Researcher: The target is a rhodanese domain-containing protein from Pseudomonadota.

Target sequence: MELSFEERVAEAKAQVSAVSPHEASQTRQSNPEVLFIDPRDAESIEKTTGIIPGALNVALSTLSSEEDNALPNELADRTRSIIAACQGGPMGALAAYALKKRGYENVRFMDGGTQAWLEAGFETVR

Starting binder: SSERELARYRAILERVAEEDPSLKRRMERVGLEIDPGADAVARNLSRAADYLDYLIQEREAELRR

Here is the predicted structure of the unmutated complex.
């Protein structure tokens, strides 16, 4: 039987670590090489919260594809520190887990997504 | 603004709930639980928006196959 969305998110959260918006901001300040990624469709970013400045928009469907193609050059180094942030948290967890299954060693997701980021007083861009 | 965008998503969710109660229950399981210690409206709608985005991406990937 196929896993539901909730079950897939729970599985991902069991395998990858979360960071709060404050922890994510602090991480980028202390390690400028950390890469924020956003797994949402670009239209969702435009129509809702926007995206964290400097984050790379890479669709979850691309990260989950079995074909080894079309990943951006920013993801070439599988040892790079990566924080996945979506709008509310769940897709970020799925994205981080998708990368972990591809062999990425240092992936986390931001709990609460860009909504929590805005509530913490940080900015997004469109 | 974010408030206007969230109101639009809420209207969509309410219409879906009226037309397909089984989908409403699934959406409630995936992210609509109210967090009593926070402003749950924006957080719950953001989780629902993630779910809708996920479904759209899954459908588009299936159509490409």
């Amino acid at each position: 039987m196929e896993l539901s969305f909730e079950e897939r998110v729970a599985e991902a959260k069991a395998q990858v670590s979360a960071v709060s918006p404050h922890e994510a901001s602090q991480t980028r300040q202390s390690n400028p090489e950390v890469l924020f990624i956003d797994p949402r469709d670009a239209e969702s970013i435009e129509k809702t919260t926007g995206i964290i400045p400097g984050a790379l928009n890479v669709a979850l469907s691309t990260l989950s594809s079995e074909e080894d193609n079309a990943l951006p050059n920013e993801l070439a180094d599988r040892t790079r520190s990566i924080i996945a942030a979506c709008q509310g948290g769940p897709m970020g967890a799925l994205a981080a887990y998708a990368l972990k299954k591809r062999g990425y060693e240092n992936v986390r997701f931001m709990d609460g997504g860009t909504q929590a980021w805005l509530e913490a007083g940080f900015e997004t861009v469109r | 603004s974010s408030e206007r965008e969230l109101a639009r998503y809420r209207a969509i969710l309410e219409r879906v709930a009226e037309e397909d109660p089984s989908l409403k229950r699934r959406m409630e399981r995936v992210g609509l639980e109210i967090d009593p210690g926070a402003d749950a409206v924006a957080r719950n709608l953001s989780r629902a928006a993630d779910y809708l985005d996920y479904l759209i991406q899954e459908r588009e990937a299936e159509l490409r196959r």

Modeller: All structures and outcomes here are computed, not measured, so real binding may differ.

Researcher: The first variant changes Asp39 to Arg in the binder's second helix. What does it do?

Modeller: The starting binder has no reliable placement, so Asp39 has no known partner. Predicted binding is about the same. Arg39 lies against the target's Glu119, a sensible charge pairing but apparently not enough here. The starting design remains the running best.

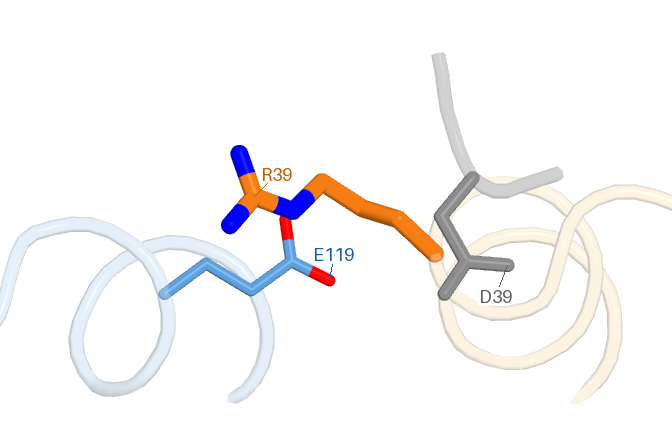
Asp39 to Arg beside the target's Glu119, with the old side chain gray, the new one orange and target residues blue. The close-ups each come from a single predicted structure, whose polar contacts are dashed; some don't hold up in repeat predictions, and the text doesn't count them.

Researcher: And Arg8 to Gly, in the binder's first helix?

Modeller: Again there are no dependable contacts to start from, and the model sees little difference. Gly8 makes no consistent contact with the target, and the mutation is dropped.

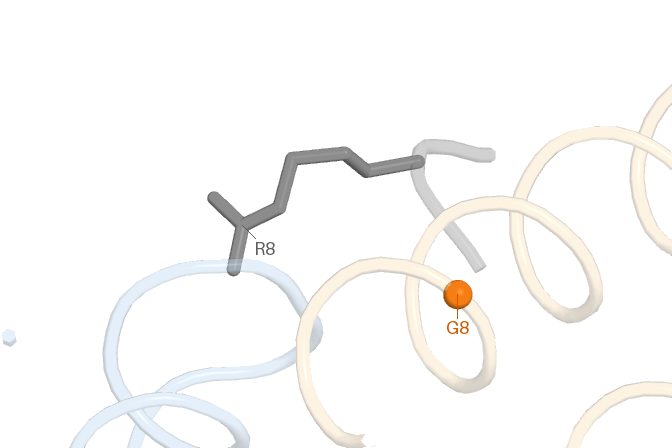
Arg8 to Gly, with the old binder overlaid on the new pose and no target residue near enough to draw.

Researcher: What about Arg47 to Tyr, in the second helix of that same unplaced binder?

Modeller: That is a predicted gain, and it becomes the running best. The binder now has a defined position, with Tyr47 resting on the target's Phe5 and Pro90. An aromatic ring probably suits those nonpolar surfaces better than a flexible, charged arginine.

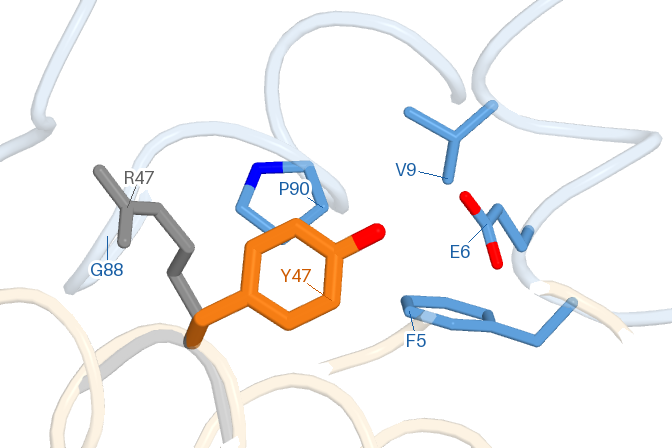
Arg47 to Tyr among the target's Phe5, Glu6, Val9, Gly88 and Pro90.

Researcher: Further along that helix comes Tyr54 to Leu. What does the tyrosine touch?

Modeller: It sits against the target's Phe5, Leu60, Met91 and Leu94 and hydrogen bonds to the target's Arg8. The variant underperforms in silico, and its placement becomes uncertain. Leucine is hydrophobic too, but it may be too small for this patch, and it cannot make the hydrogen bond.

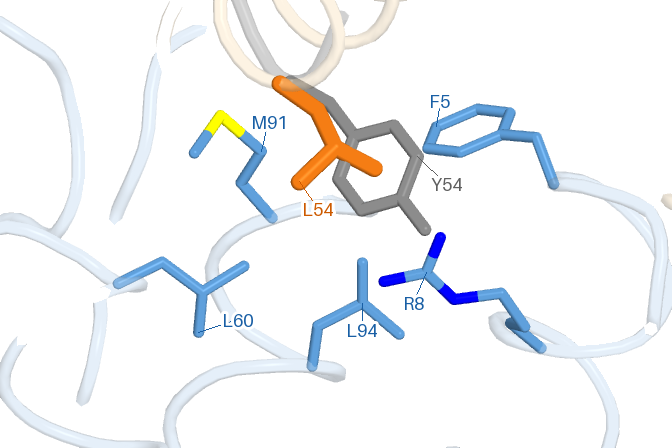
Tyr54 to Leu with the target's Phe5, Arg8, Leu60, Met91 and Leu94.

Researcher: One helical turn on, how does Gln57 to Tyr fare?

Modeller: The binder's Gln57 hydrogen bonds to the backbone of the target's Pro39, Leu60 and Ser61, and to the Ser61 side chain. With tyrosine, predicted binding is weaker and the model cannot settle on a pose. A bulky ring is unlikely to reproduce the bonds of a compact amide, which both donates and accepts. Gln57 stays.

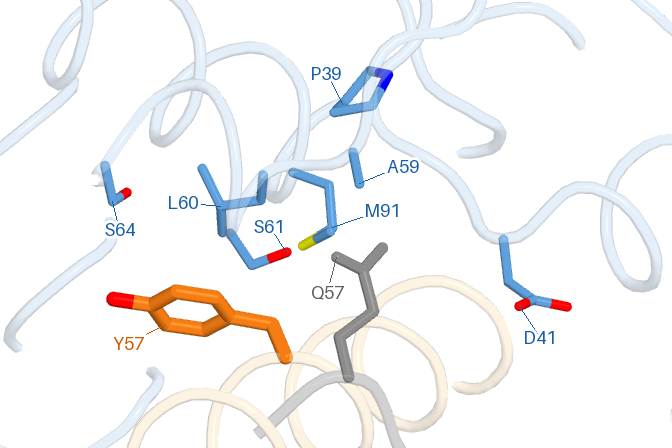
Gln57 to Tyr near the target's Pro39, Leu60 and Ser61.

Researcher: Does Gln57 to Leu, closer in size, behave differently at that hydrogen-bonding site?

Modeller: It is also expected to hurt, and leaves no trustworthy pose. Leucine's side chain has no polar atoms to offer the target's backbone, which suggests that similar size is not sufficient.

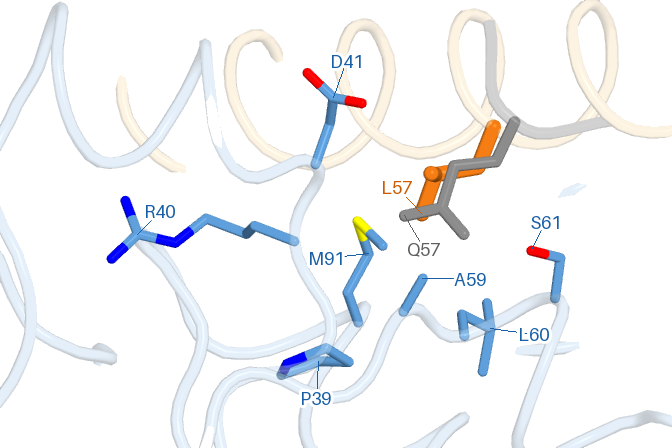
Gln57 to Leu beside the target's Pro39, Leu60 and Ser61.

Researcher: Then Gln57 to Arg, which puts a polar group against the same partners?

Modeller: By the model, it is much less likely to bind, and the docking is unresolved. Arginine is longer, charged and only a donor, so it probably cannot match the amide's geometry.

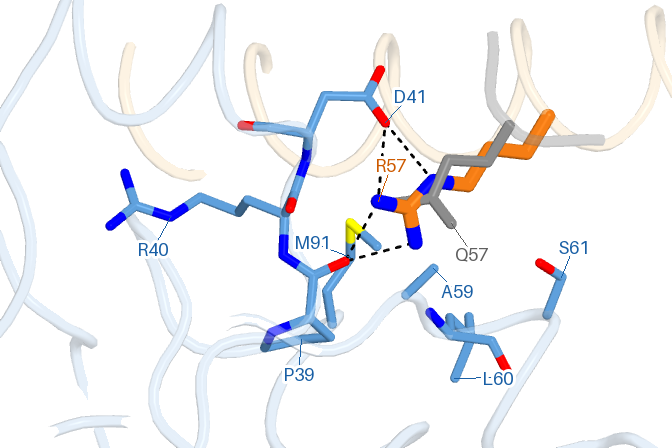
Gln57 to Arg with the target's Pro39, Arg40, Leu60 and Ser61.

Researcher: Next is Asp50 to Glu, in the middle of the binder's second helix.

Modeller: Asp50 nestles against the target's Cys86, Gln87, Pro90 and Met91, and hydrogen bonds to the backbone of Gln87, Gly88 and Gly89. The mutation brings a large predicted loss, with no credible pose. The charge is unchanged, so length is the likely cause: an extra methylene could push the carboxylate out of register with the loop's backbone NH groups. Asp50 is kept.

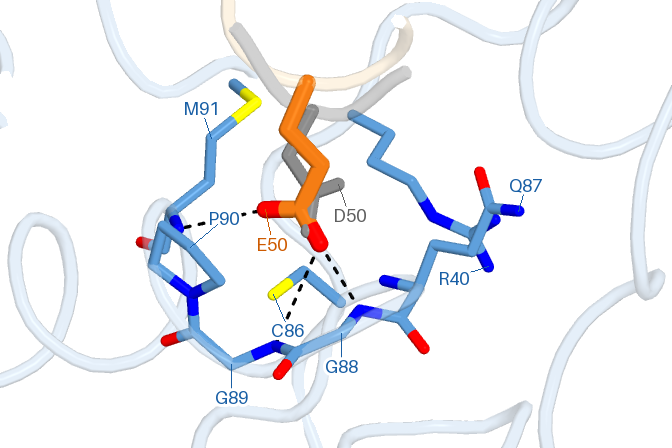
Asp50 to Glu at the target's Cys86, Gln87, Gly88, Gly89, Pro90 and Met91.

Researcher: What happens with Gln57 to Pro, back at the amide that holds the target's Pro39, Leu60 and Ser61?

Modeller: Predicted binding is far weaker, and the binder has no clear placement. Proline gives up the side-chain hydrogen bonds and may also distort the helix. Every replacement tried here lacks the amide, and every one loses ground.

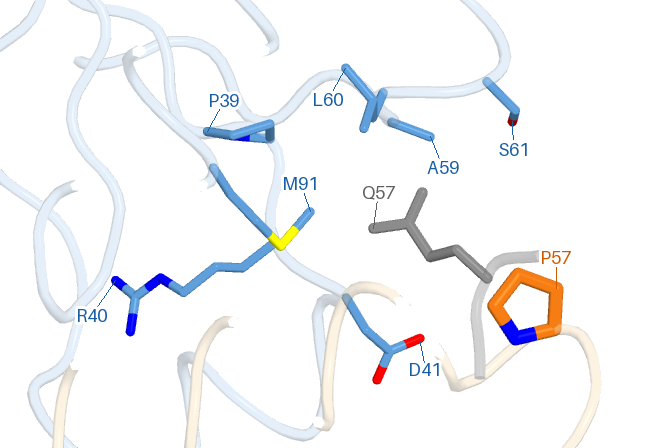
Gln57 to Pro near the target's Pro39, Leu60 and Ser61.

Researcher: Now a combination: Val30 to Pro, Ser46 to Glu and Tyr54 to Phe.

Modeller: Val30, in the binder's first helix, touches the target's Glu6. Ser46, in the second, contacts the target's Gln87 and Gln115 and hydrogen bonds to Gln87. Tyr54 covers the hydrophobic patch and bonds to the target's Arg8. The variant underperforms badly in silico and has no dependable pose. Proline could disturb the helix, glutamate could crowd Gln87, and phenylalanine lacks the hydroxyl, but the blame cannot be divided. None is carried forward.

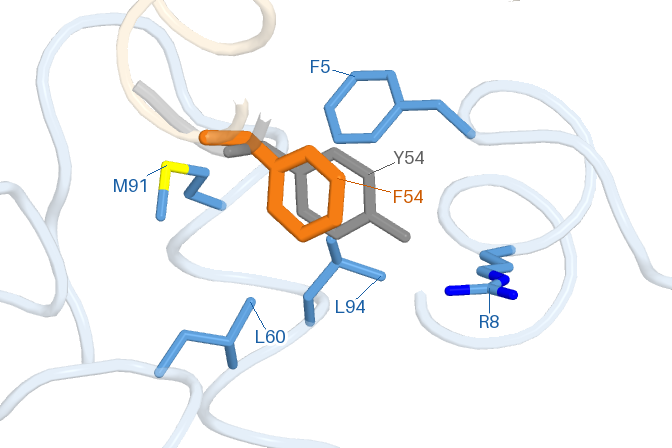
Tyr54 to Phe with the target's Phe5, Arg8, Leu60, Met91 and Leu94.

Researcher: How about Arg10 to Lys and Ala17 to His in the binder's first helix, together with Asp39 to Arg?

Modeller: None of the old residues holds a consistent contact with the target. The combination is expected to help, and becomes the running best. Lys10 still has no partner, His17 lies against the target's Ser44, Lys47 and Thr48, and Arg39 reaches the target's Glu119. The pose shifts, taking the binder's Val30 off the target's Glu6 and its Ala42 off Gln115.

The new contacts plausibly outweigh those lost, but no single mutation can claim the credit. Arg39 alone was neutral, though in a binder without Tyr47.

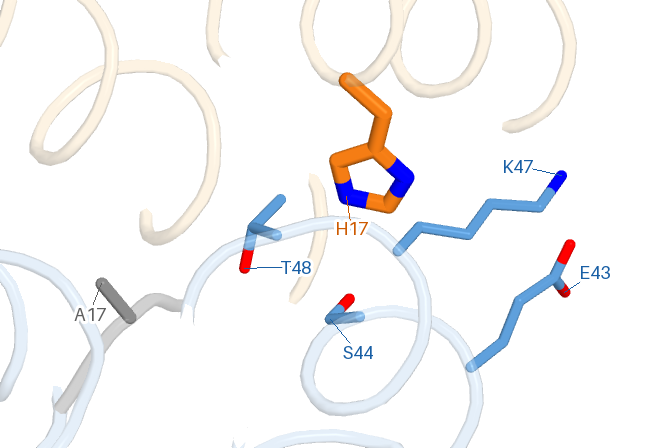
Ala17 to His near the target's Glu43, Ser44, Lys47 and Thr48, with the old binder overlaid on the new pose.

Researcher: Arg39 now rests on the target's Glu119. What does Arg39 to Leu do?

Modeller: The model finds it less likely to bind, so Arg39 stays. Leu39 still touches Glu119, but a nonpolar side chain presumably complements an acidic neighbour less well than a positive one.

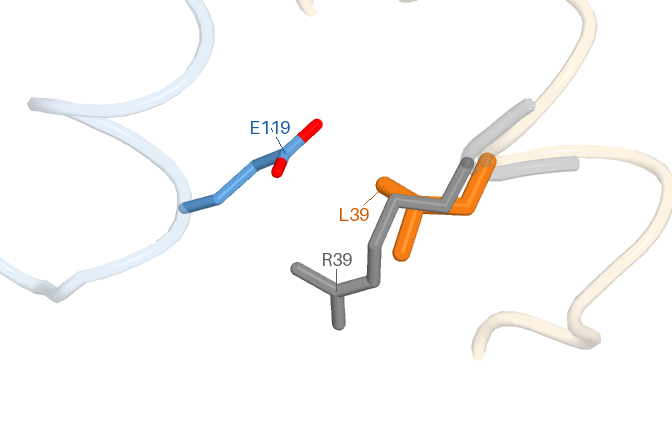
Arg39 to Leu beside the target's Glu119.

Researcher: Does Asp50 to Glu play out differently in this running best?

Modeller: Asp50 has the same contacts as before, including its bonds to the target's backbone from Gln87 to Gly89. Once more the predicted loss is large and the pose dissolves into uncertainty. The same result in both backgrounds supports the idea that this loop needs the shorter acid.

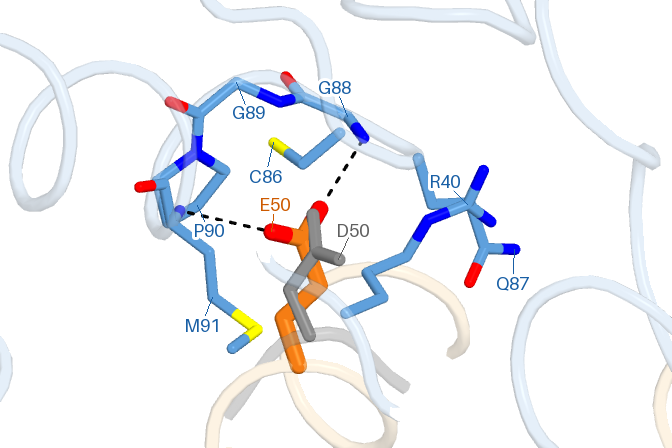
Asp50 to Glu against the target's Cys86, Gln87, Gly88, Gly89, Pro90 and Met91.

Researcher: In the binder's first helix, what about Glu14 to Tyr?

Modeller: Glu14 forms a salt bridge with the target's Lys47 but also sits near the like charge of its Glu43. Predicted binding is weaker with tyrosine. Tyr14 touches both residues and hydrogen bonds to Glu43, while the binder's His17 gains a bond to the target's Gln87. However, His17 leaves the target's Ser44 and Lys47, and the binder's Asp53 stops lying against the target's Asp41. Those losses and the missing salt bridge may cost more than relieving the repulsion gains. Glu14 remains.

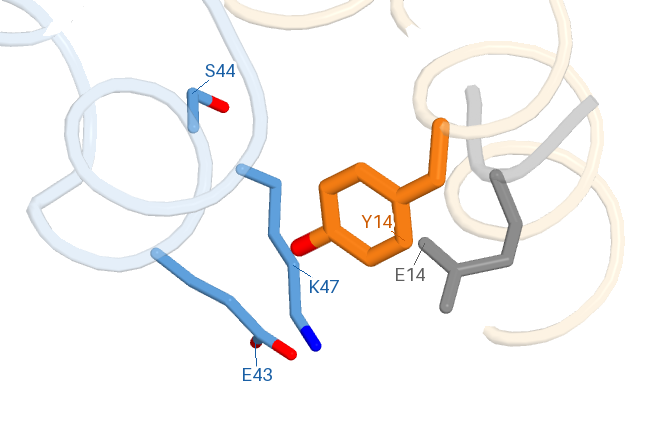
Glu14 to Tyr with the target's Glu43, Ser44 and Lys47.

Researcher: And Tyr47 to His, changing the binder's ring on the target's Phe5 and Pro90?

Modeller: That is expected to hurt a great deal, so Tyr47 is retained. His47 touches the target's Pro90 and Gly88 and hydrogen bonds to the Gly88 backbone, but it no longer reaches Phe5. The binder's Asp50 also loses touch with Pro90. Taken with the original arginine, this suggests that a large, mostly nonpolar ring matters more here than an added hydrogen bond.

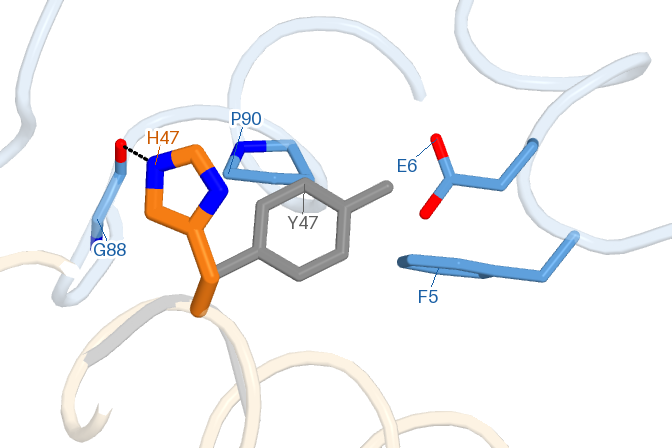
Tyr47 to His among the target's Phe5, Glu6, Gly88 and Pro90.

Researcher: What does Ala42 to Val do in the binder's second helix?

Modeller: Ala42 only grazes the target's Gln115 and Glu119. Valine strongly outperforms it in silico, making this variant the running best. Val42 sits against Gln115, probably filling space that alanine left open. The binder's Lys24 gains a hydrogen bond to Gln115 and its His17 gains one to the target's Ser44, while Asp50 loses its bond to the target's Gly89 backbone. The benefit may therefore come partly from a reseating of the wider interface.

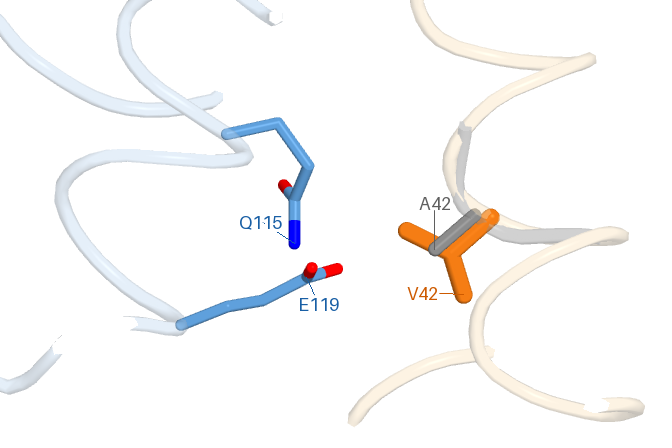
Ala42 to Val beside the target's Gln115 and Glu119.

Researcher: Which design is best overall?

Modeller: That one, which carries Arg10 to Lys, Ala17 to His, Asp39 to Arg, Ala42 to Val and Arg47 to Tyr. Its predicted binding is far stronger than the starting design's, and its interface is modelled with confidence.

Final binder: SSERELARYKAILERVHEEDPSLKRRMERVGLEIDPGARAVVRNLSYAADYLDYLIQEREAELRR

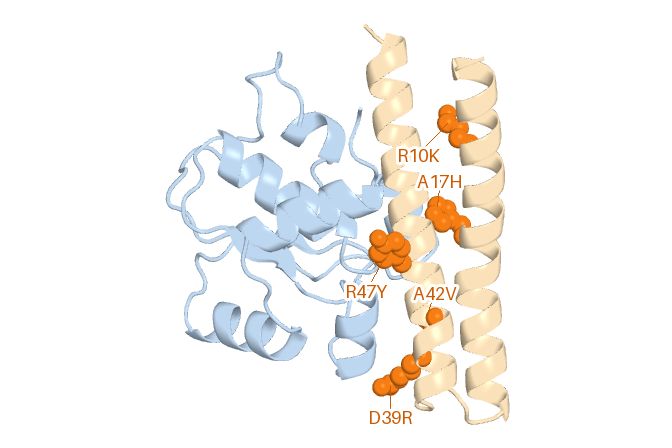
The final complex, with the target pale blue, the binder pale orange and side chains that differ from the start as orange spheres.

Researcher: So what does this target want from a binder?

Modeller: The predictions favor an interface carried by the binder's second helix. They prefer large aromatics at positions 47 and 54, with Tyr47 on the target's Phe5 and Pro90, and Tyr54 on its Phe5, Leu60, Met91 and Leu94. They also favor precisely sized polar groups facing the target's backbone: Asp50 at Gln87 and Gly88, and Gln57 at Pro39, Leu60 and Ser61.

Toward the start of that helix, the model prefers valine at 42 against the target's Gln115 and arginine at 39 beside its Glu119. The binder's Arg43 forms a salt bridge with Glu119, and its Ser46, Tyr51 and Asp53 add contacts, as do His17, Asp20 and Lys24 from the first helix, though none of these is tested alone.

The predictions argue against lengthening the binder's Asp50, replacing the amide of Gln57, shrinking Tyr47 or Tyr54, putting leucine at 39, or trading the charge of Glu14 for a tyrosine ring.